# Tracing a nanobody's interface with a bacterial transporter

The starting design was a nanobody modelled against a transporter from Betaproteobacteria. All structures were predicted, and all changes in binding were computed from them rather than measured.

Target sequence: MSRLIQTSILFVLLTFSAHAEYAEHAKISVQNAWIRPTVPLQKVTGAFMTITSTTAARLVGMTSPVADHVEIHEMLVENDIMKMRAVPSLPLTADKSLELKPGGYHVMLFGLHQQVKAGDSVPLTLIIEDSNKKRTSVTVKAAAKSATAY

Starting nanobody: QVQLQESGGGLVQAGGSLTLSCAVSGLTSSPDGMGWFRQAPGKEREFVAAINGIDGRTYYTDSVKGRFTISRDNAKNTVFLQMNSLKPEDTAVYYCAAGYNLFDGMLPHKEAYSYWGQGTQVTVSS

Predicted structure:
């Protein structure tokens, strides 16, 4: 009984050991990436995700083959007035999540080449810069969800 | 067909007020977002104000905060821009825009809107 339970715990620990090796190898993890579908003639949309990094880094850009360019934007509400701005980069604090969401930091895709339809899988490539100014790319698939999924 | 028609533009002295209106016709359903943009000579069309058509939240560019108010007549699909304390730098052609499938983060982006008016000139003299 206890050794079979230890075997099950060891299987869980092996999955966490793989996660711990992520931490040792400076890993970027992206969770819950999604993108808003568009209506005809709409050439811009938003994308959202949660990003974690095992080491300090910066999100310095994003690209997608479906758009002419991609920007990271910030939405702030101050004294009931909403402010919007593009940001050139965002810090990724070690082992803390950065949430890209509609009411905060988020991704804007401009110059869409085609309508994004519900059920599409849209590639987004994150450009990450480490503390040594070295850049790497992480590509994820954003699920296109209906307009009501916001 | 969908048509947006701005009115209320004109010449006004600095410190004065104008009310712009935008009548929207030909839509099968109310837009998810409506907004005002402006274009000064030699500049790109820039965001002024928007209203979320679902929850009524409003959004303004910093330079007009406290001076301009966007509002909507829900029964008529008409959006208004009350412009107070006008300055010479407010001189521009003002455009009304309407769109569907918009979240608030898209409201300041001209590319998010599918339908546009022809524009109305606002000139603020010193």
């Amino acid at each position: 009984m206890s050794r079979l339970i230890q075997t099950s715990i060891l299987f869980v620990l092996l999955t966490f050991s793989a996660h711990a090796e992520y931490a040792e190898h400076a890993k970027i993890s992206v969770q819950n990436a999604w993108i808003r579908p568009t209506v005809p003639l709409q050439k811009v949309t938003g994308a959202f995700m949660t990003i974690t990094s095992t080491t300090a880094a910066r999100l310095v850009g994003m690209t997608s083959p479906v758009a002419d360019h991609v920007e990271i934007h910030e939405m702030l509400v101050e004294n009931d007035i909403m402010k919007m701005r593009a940001v050139p980069s965002l810090p990724l604090t070690a082992d803390k999540s950065l949430e890209l969401k509609p009411g905060g930091y988020h991704v804007m895709l401009f110059g869409l080449h085609q309508q994004v339809k519900a059920g599409d899988s849209v590639p987004l490539t994150l450009i990450i810069e480490d503390s040594n100014k070295k850049r790497t790319s992480v590509t994820v698939k954003a699920a296109a969800k209906s307009a009501t999924a916001y | 067909q969908v048509q947006l028609q701005e009115s209320g533009g004109g010449l006004v002295q600095a410190g004065g007020s104008l009310t712009l209106s935008c009548a929207v016709s030909g839509l099968t359903s109310s837009p998810d977002g409506m907004g005002w943009f402006r274009q000064a000579p030699g500049k790109e069309r820039e965001f002024v104000a928007a209203i979320n058509g679902i929850d009524g939240r409003t959004y303004y560019t910093d330079s007009v905060k406290g001076r301009f108010t966007i509002s909507r007549d829900n029964a008529k699909n008409t959006v208004f821009l009350q412009m107070n304390s006008l300055k010479p730098e407010d001189t521009a052609v003002y455009y009304c825009a309407a769109g569907y499938n918009l979240f608030d983060g898209m409201l300041p982006h001209k590319e998010a809107y599918s339908y546009w008016g022809q524009g109305t000139q606002v000139t603020v003299s010193s």

Numbering is sequential along each chain, not by antibody convention. The binder's CDR2 loop and nearby framework lay against target Ile81 and Met82. In CDR3, Asn101 hydrogen-bonded to target Arg36 and Gln42, while Phe103 rested on a patch formed by target Arg36, Gly46, Phe48, Pro102, His106, Met108 and Tyr150. Each trial made replacements in the best binder so far, the incumbent, and was compared with it.

## CDR3 along the target's Gln42 loop

Trial 1 changed binder Glu111, which lay against target Val44, to Ser. Predicted binding was essentially unchanged, and the incumbent stayed. Ser111 formed a backbone hydrogen bond with target Lys43, while binder Phe103 left target Tyr150. The glutamate side chain seemed dispensable.

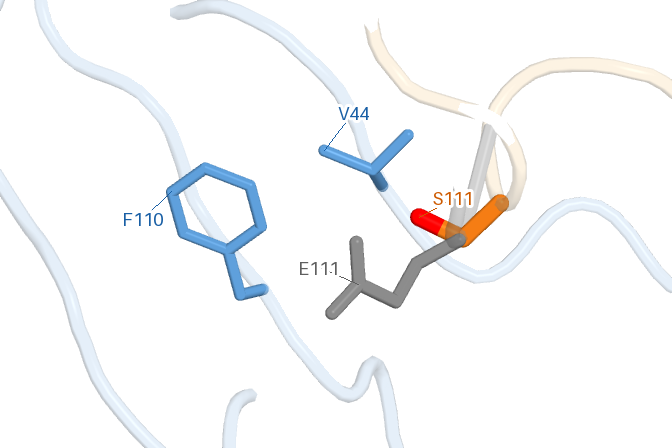
Binder Glu111 (gray) to Ser (orange), with target Val44 and Phe110 in blue. The close-ups each come from a single predicted structure, whose polar contacts are dashed; the text counts only contacts that most of the models share.

Trial 2 changed Asn101 to Gln. The asparagine had hydrogen-bonded to target Arg36, Gln42 and the Pro37 backbone, and touched Val39. The variant scored above the incumbent and took its place. Gln101 kept a backbone bond to target Gln42 and leaned on Pro37 and Thr38. With the side-chain hydrogen bonds gone, the contacts did not explain the gain.

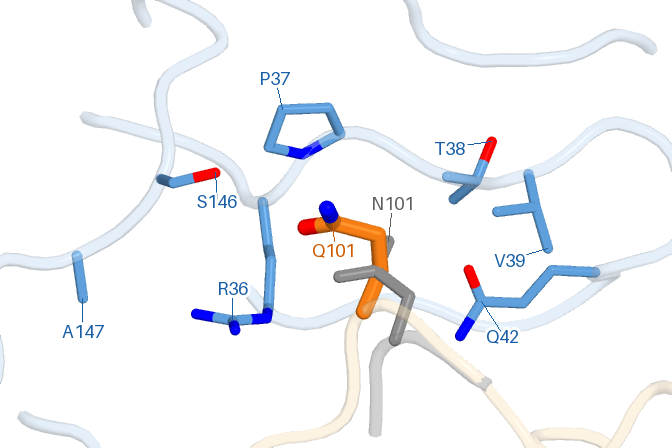
Binder Asn101 to Gln, with target Arg36, Pro37, Thr38 and Gln42.

## The Met82 strand and the Gln42 loop

In trial 3, binder Tyr59, then touching target Met75, Val77 and Met82, was changed to Ile. Predicted binding improved, and Ile59 was kept. It nestled against target Met82 and Met84, while backbone pairing with target Asp80 shifted from binder Tyr60 to Thr58. A compact hydrophobic side chain may have suited the methionines and let the strands settle differently.

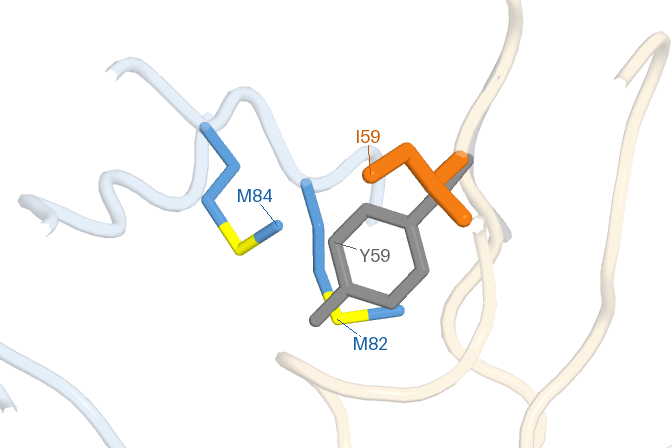
Binder Tyr59 to Ile, the old binder overlaid on the new pose, with target Met82 and Met84.

Trial 4 combined Gly56 to Lys, Thr58 to Arg and Gln101 to Asn. Gly56 had no stable contact, Thr58 paired with the backbone of target Asp80 and Met82, and Gln101 now contacted target Arg36, Val39 and Gln42. The modelled interaction got stronger, and all three were carried forward. Lys56 grazed target Asp80, Arg58 kept the pairing and added contact with target Ile81, and Asn101 recovered its hydrogen bonds. No single replacement could be credited.

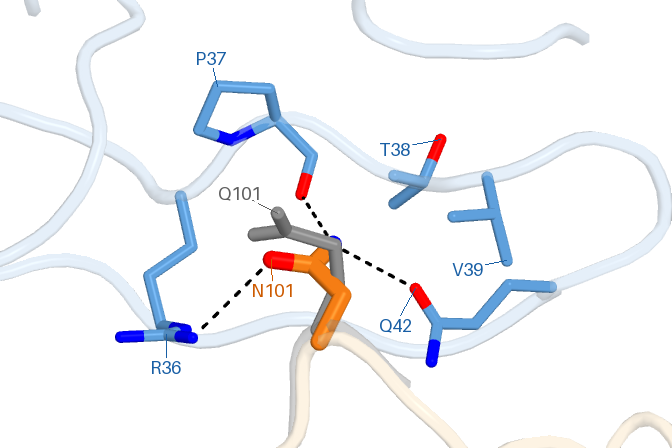
Binder Gln101 to Asn, with target Arg36, Pro37 and Gln42.

Trial 5 repeated Asn101 to Gln, replacing the side chain bonded to target Arg36, Pro37 and Gln42. This time the predicted effect was neutral, and Asn101 stayed. Gln101 touched target Val39 and kept its backbone bond to Gln42. Its earlier advantage apparently depended on the surrounding sequence.

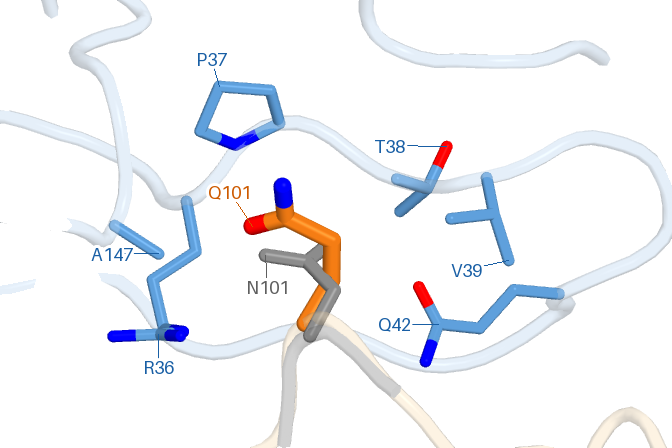
Binder Asn101 to Gln, with target Arg36, Val39 and Gln42.

## The Arg36 and Phe48 patch and its flanks

Trial 6 changed Gly105, which only brushed target Met84, His106 and Met108, to Glu. The variant scored about level with the incumbent and was not kept. Glu105 met target His106 and Met108 and formed a salt bridge with Arg36. However, binder Asn101 lost its bond to that arginine and Phe103 left target Gly46 and Phe48, possibly cancelling any benefit.

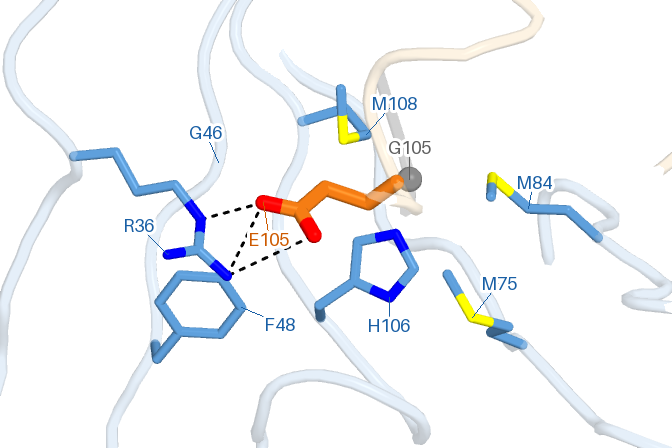
Binder Gly105 to Glu, with target Arg36, His106 and Met108.

Trial 7 brought Arg57 to Phe, Leu102 to Gln and Ala112 to Tyr. Arg57 had rested on target Val77 and Met82, Leu102 had grazed target Arg36 and Gln42, and Ala112's backbone had bonded to that glutamine. Predicted binding was greatly reduced. Phe57 added target Asp80, but Gln102 and Tyr112 made only glancing contacts, and binder positions 101 and 112 lost their backbone bonds to target Gln42. Disturbance there was a plausible cause, though no replacement was isolated.

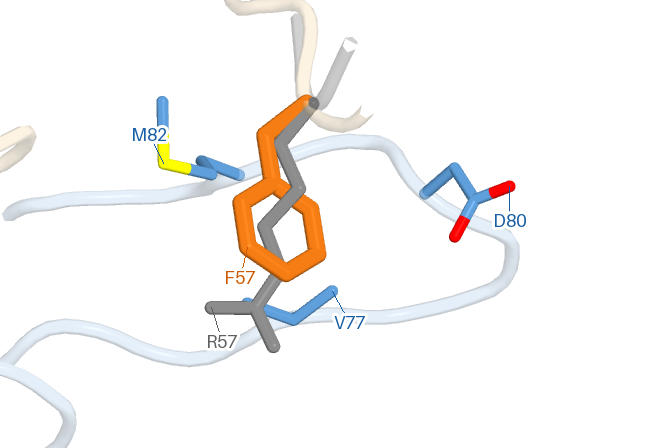
Binder Arg57 to Phe, with target Val77, Asp80 and Met82.

Trial 8 joined Arg57 to Asn, Phe103 to Gln and Gly105 to Ser. Arg57 had touched target Val77 and Met82, Phe103 had covered the target's Phe48 patch, and Gly105 had skimmed its edge. The design scored far below the incumbent. On the target, Asn57 kept only Met82, Gln103 kept only Arg36, and Ser105 met His106. Losing the aromatic packing probably contributed.

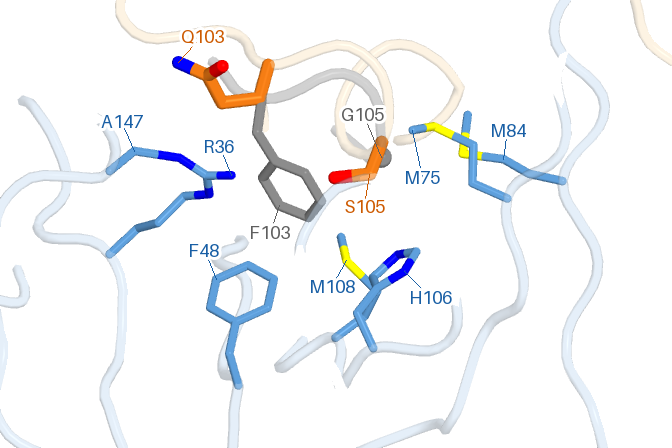
Binder Phe103 to Gln and Gly105 to Ser, with target Arg36, Phe48 and His106.

Trial 9 changed Asn101 to Tyr, Leu102 to Val and Phe103 to Glu. These had supplied, respectively, hydrogen bonds to the target's Gln42 loop, light contact there, and cover for its Phe48 patch. The predicted effect was negative. Tyr101 touched target Val39 and Ala147, Val102 stayed peripheral, and Glu103 gained a salt bridge to target Arg36 and a hydrogen bond to Tyr150. These apparently could not repay the lost packing and asparagine bonds.

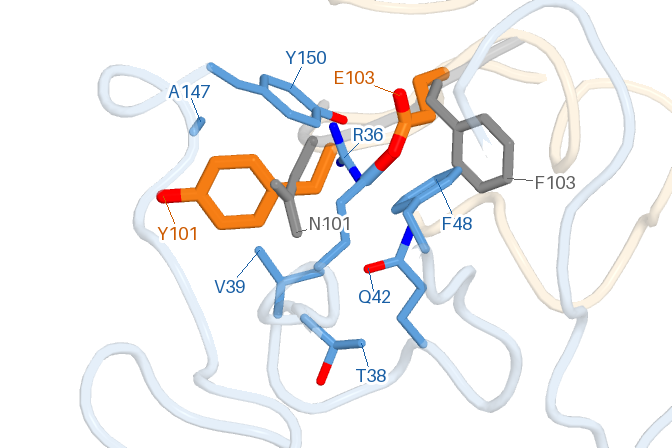
Binder Asn101 to Tyr and Phe103 to Glu, with target Arg36, Val39 and Tyr150.

Trial 10 changed only Ala112, whose backbone bonded to target Gln42, to Leu. The modelled interaction got much weaker. No reliable pose emerged, so crowding by the larger side chain remained a conjecture.

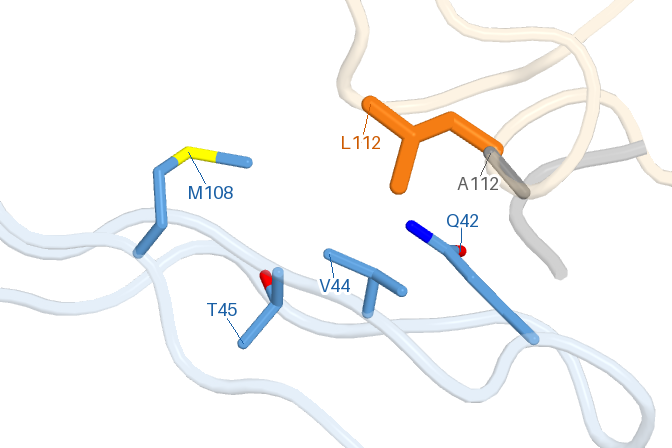
Binder Ala112 to Leu, with target Gln42, Val44 and Thr45.

Trial 11 changed Phe103 to Tyr, adding a hydroxyl to the ring that lay on target Arg36, Gly46, Phe48, Pro102, His106 and Met108. Predicted binding fell sharply. Tyr103 touched only target Arg36 and Tyr150, and binder Asn101 lost its bond to that arginine. The largely nonpolar site probably could not accommodate the hydroxyl.

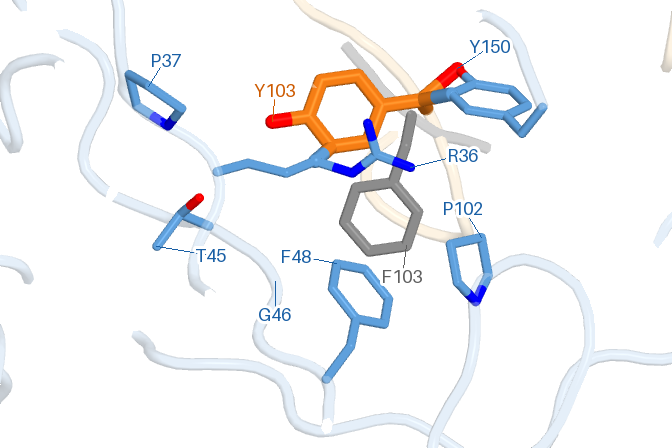
Binder Phe103 to Tyr, with target Arg36, Gly46, Phe48 and Tyr150.

In trial 12, Gly105, in slight contact with target Met84, His106 and Met108, was changed to Phe. The variant scored below the incumbent. The ring reached target Arg36, Gly46, Phe48, His106 and Met108, but binder Arg58 lost its hold on target Asp80 and Ile81, and Asn101 its bond to target Arg36. Since Glu105 had broken the latter bond without a net penalty, the disturbance in CDR2 may have mattered more.

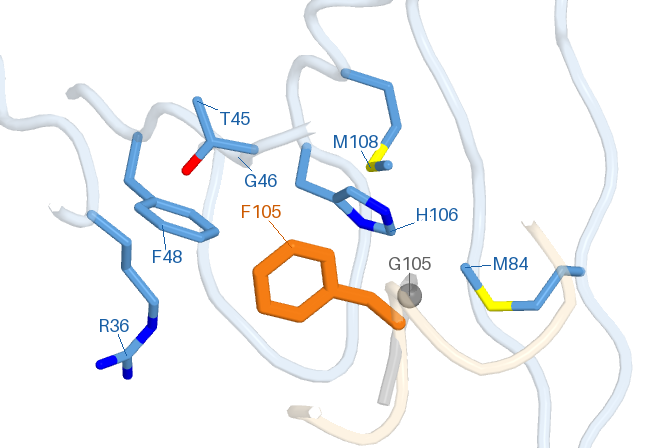
Binder Gly105 to Phe, with target Arg36, Phe48, His106 and Met108.

## CDR3 from Gln42 to the methionine surface

Trial 13 combined Tyr100 to Asn, Leu102 to Gln and Asp104 to Ile. Tyr100's backbone had bonded to target Gln42, Leu102 had brushed target Arg36 and Gln42, and Asp104 had lain against target Met75 and Met82. The predicted effect was strongly negative. Ile104 kept both methionines and Gln102 stayed marginal, but Asn100 lost the backbone bond and binder Arg58 released target Asp80 and Ile81. The replacements together may have reshaped the loop.

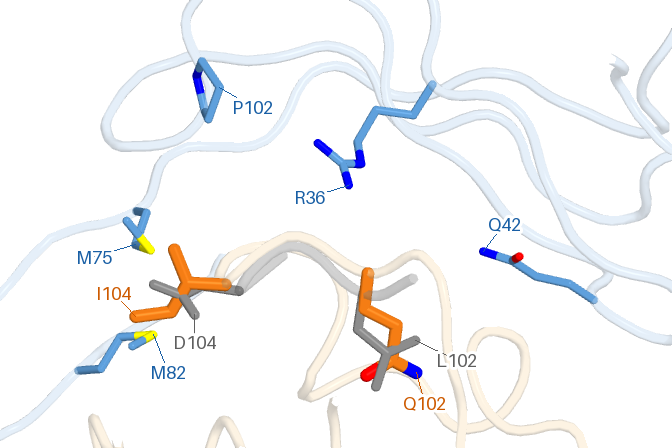
Binder Asp104 to Ile and Leu102 to Gln, with target Arg36, Met75 and Met82.

Trial 14 introduced Tyr100 to Trp, His109 to Tyr and Ala112 to Pro. His109 had touched target Phe110, and the other two had backbone bonds to target Gln42. Predicted binding was much reduced. Tyr109 spread onto target Val44, Met84 and Met108, but binder positions 100, 101 and 112 all lost backbone bonds to target Gln42. Proline lacks a backbone amide hydrogen, which might explain part of the loss.

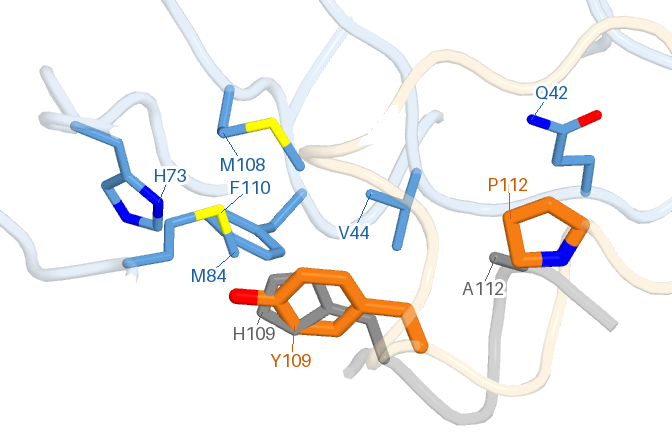
Binder His109 to Tyr and Ala112 to Pro, with target Gln42, Val44 and Phe110.

Trial 15 changed Asp104, resting on target Met75 and Met82, to Gly. This design scored far below the incumbent. Gly104 hardly reached the methionines, and binder Asn101 lost its side-chain bonds to target Arg36 and Gln42. Aspartate probably supported the loop's shape as well as filling space.

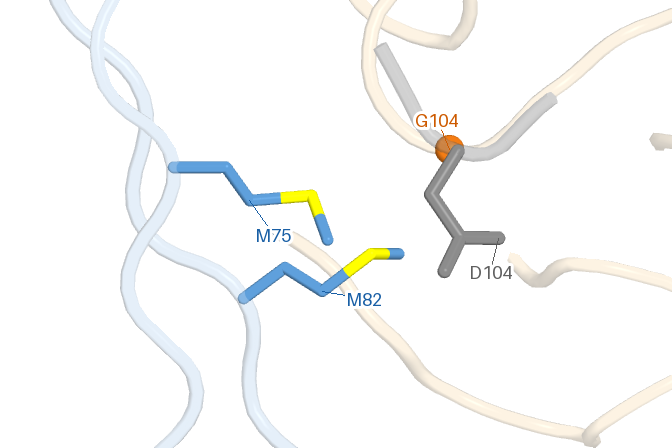
Binder Asp104 to Gly, with target Met75 and Met82.

Trial 16 changed Phe103, the ring on the target's Phe48 patch, to Pro. The modelled interaction weakened greatly. The pose was too uncertain to assign contacts, but the result fitted the apparent need for phenylalanine here.

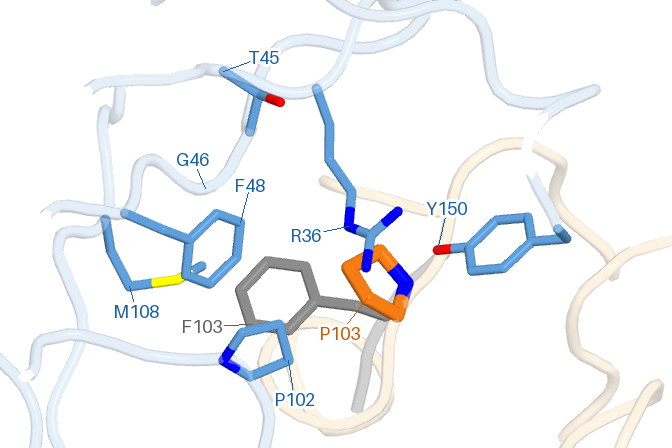
Binder Phe103 to Pro, with target Arg36, Phe48 and Met108.

## CDR2 beside target Ile81

Trial 17 changed Arg58 to Tyr. The arginine had touched target Ile81 and paired through its backbone with Asp80 and Met82. Predicted binding was about the same, so Arg58 stayed. Tyr58 preserved these contacts and also leaned on target Asp80, suggesting that the pairing mattered more than a positive charge.

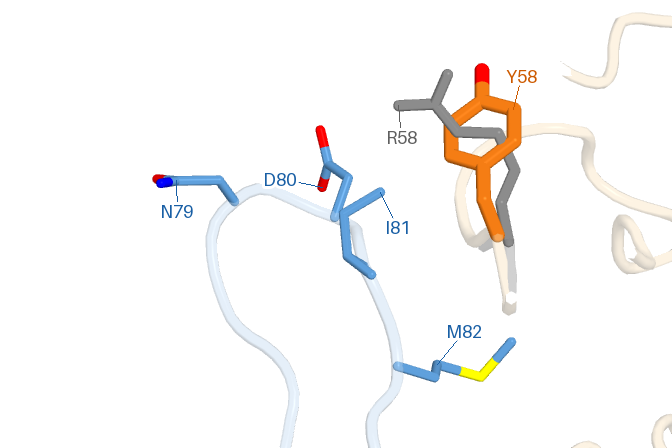
Binder Arg58 to Tyr, with target Asp80, Ile81 and Met82.

## What the target's surface favored

The best design came from trial 4 and scored far above the start. It carried Gly56 to Lys, Thr58 to Arg and Tyr59 to Ile, with CDR3 back at its original sequence.

Final nanobody: QVQLQESGGGLVQAGGSLTLSCAVSGLTSSPDGMGWFRQAPGKEREFVAAINGIDKRRIYTDSVKGRFTISRDNAKNTVFLQMNSLKPEDTAVYYCAAGYNLFDGMLPHKEAYSYWGQGTQVTVSS

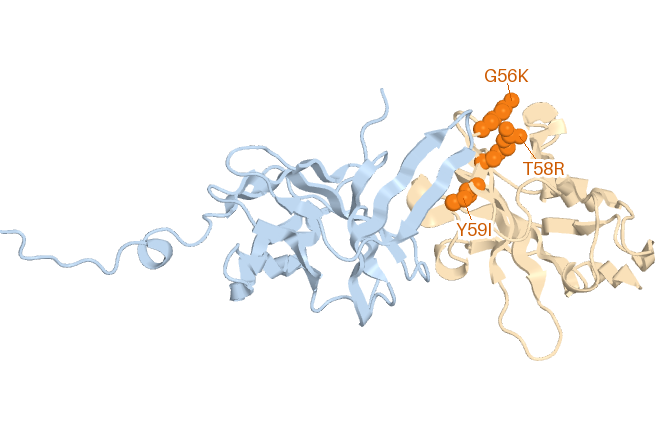
The final complex, with the target pale blue, the binder pale orange and side chains differing from the start as orange spheres.

In CDR2, the predictions favored a compact hydrophobic Ile59 against target Met82 and Met84, and backbone pairing from position 58, where Arg and Tyr served about equally. In CDR3, they favored Phe103 on the target's Phe48 patch, Asp104 beside its methionines, and a small Ala112. Binder positions 100, 101 and 112 held target Gln42 through their backbones, with Asn or Gln acceptable at 101.

The predictions argued against altering the ring at binder position 103, even by a hydroxyl, removing the side chain at 104, enlarging 112, or placing Phe at 105. New salt bridges and broader packing in CDR3 brought no predicted gain when established contacts were lost alongside them.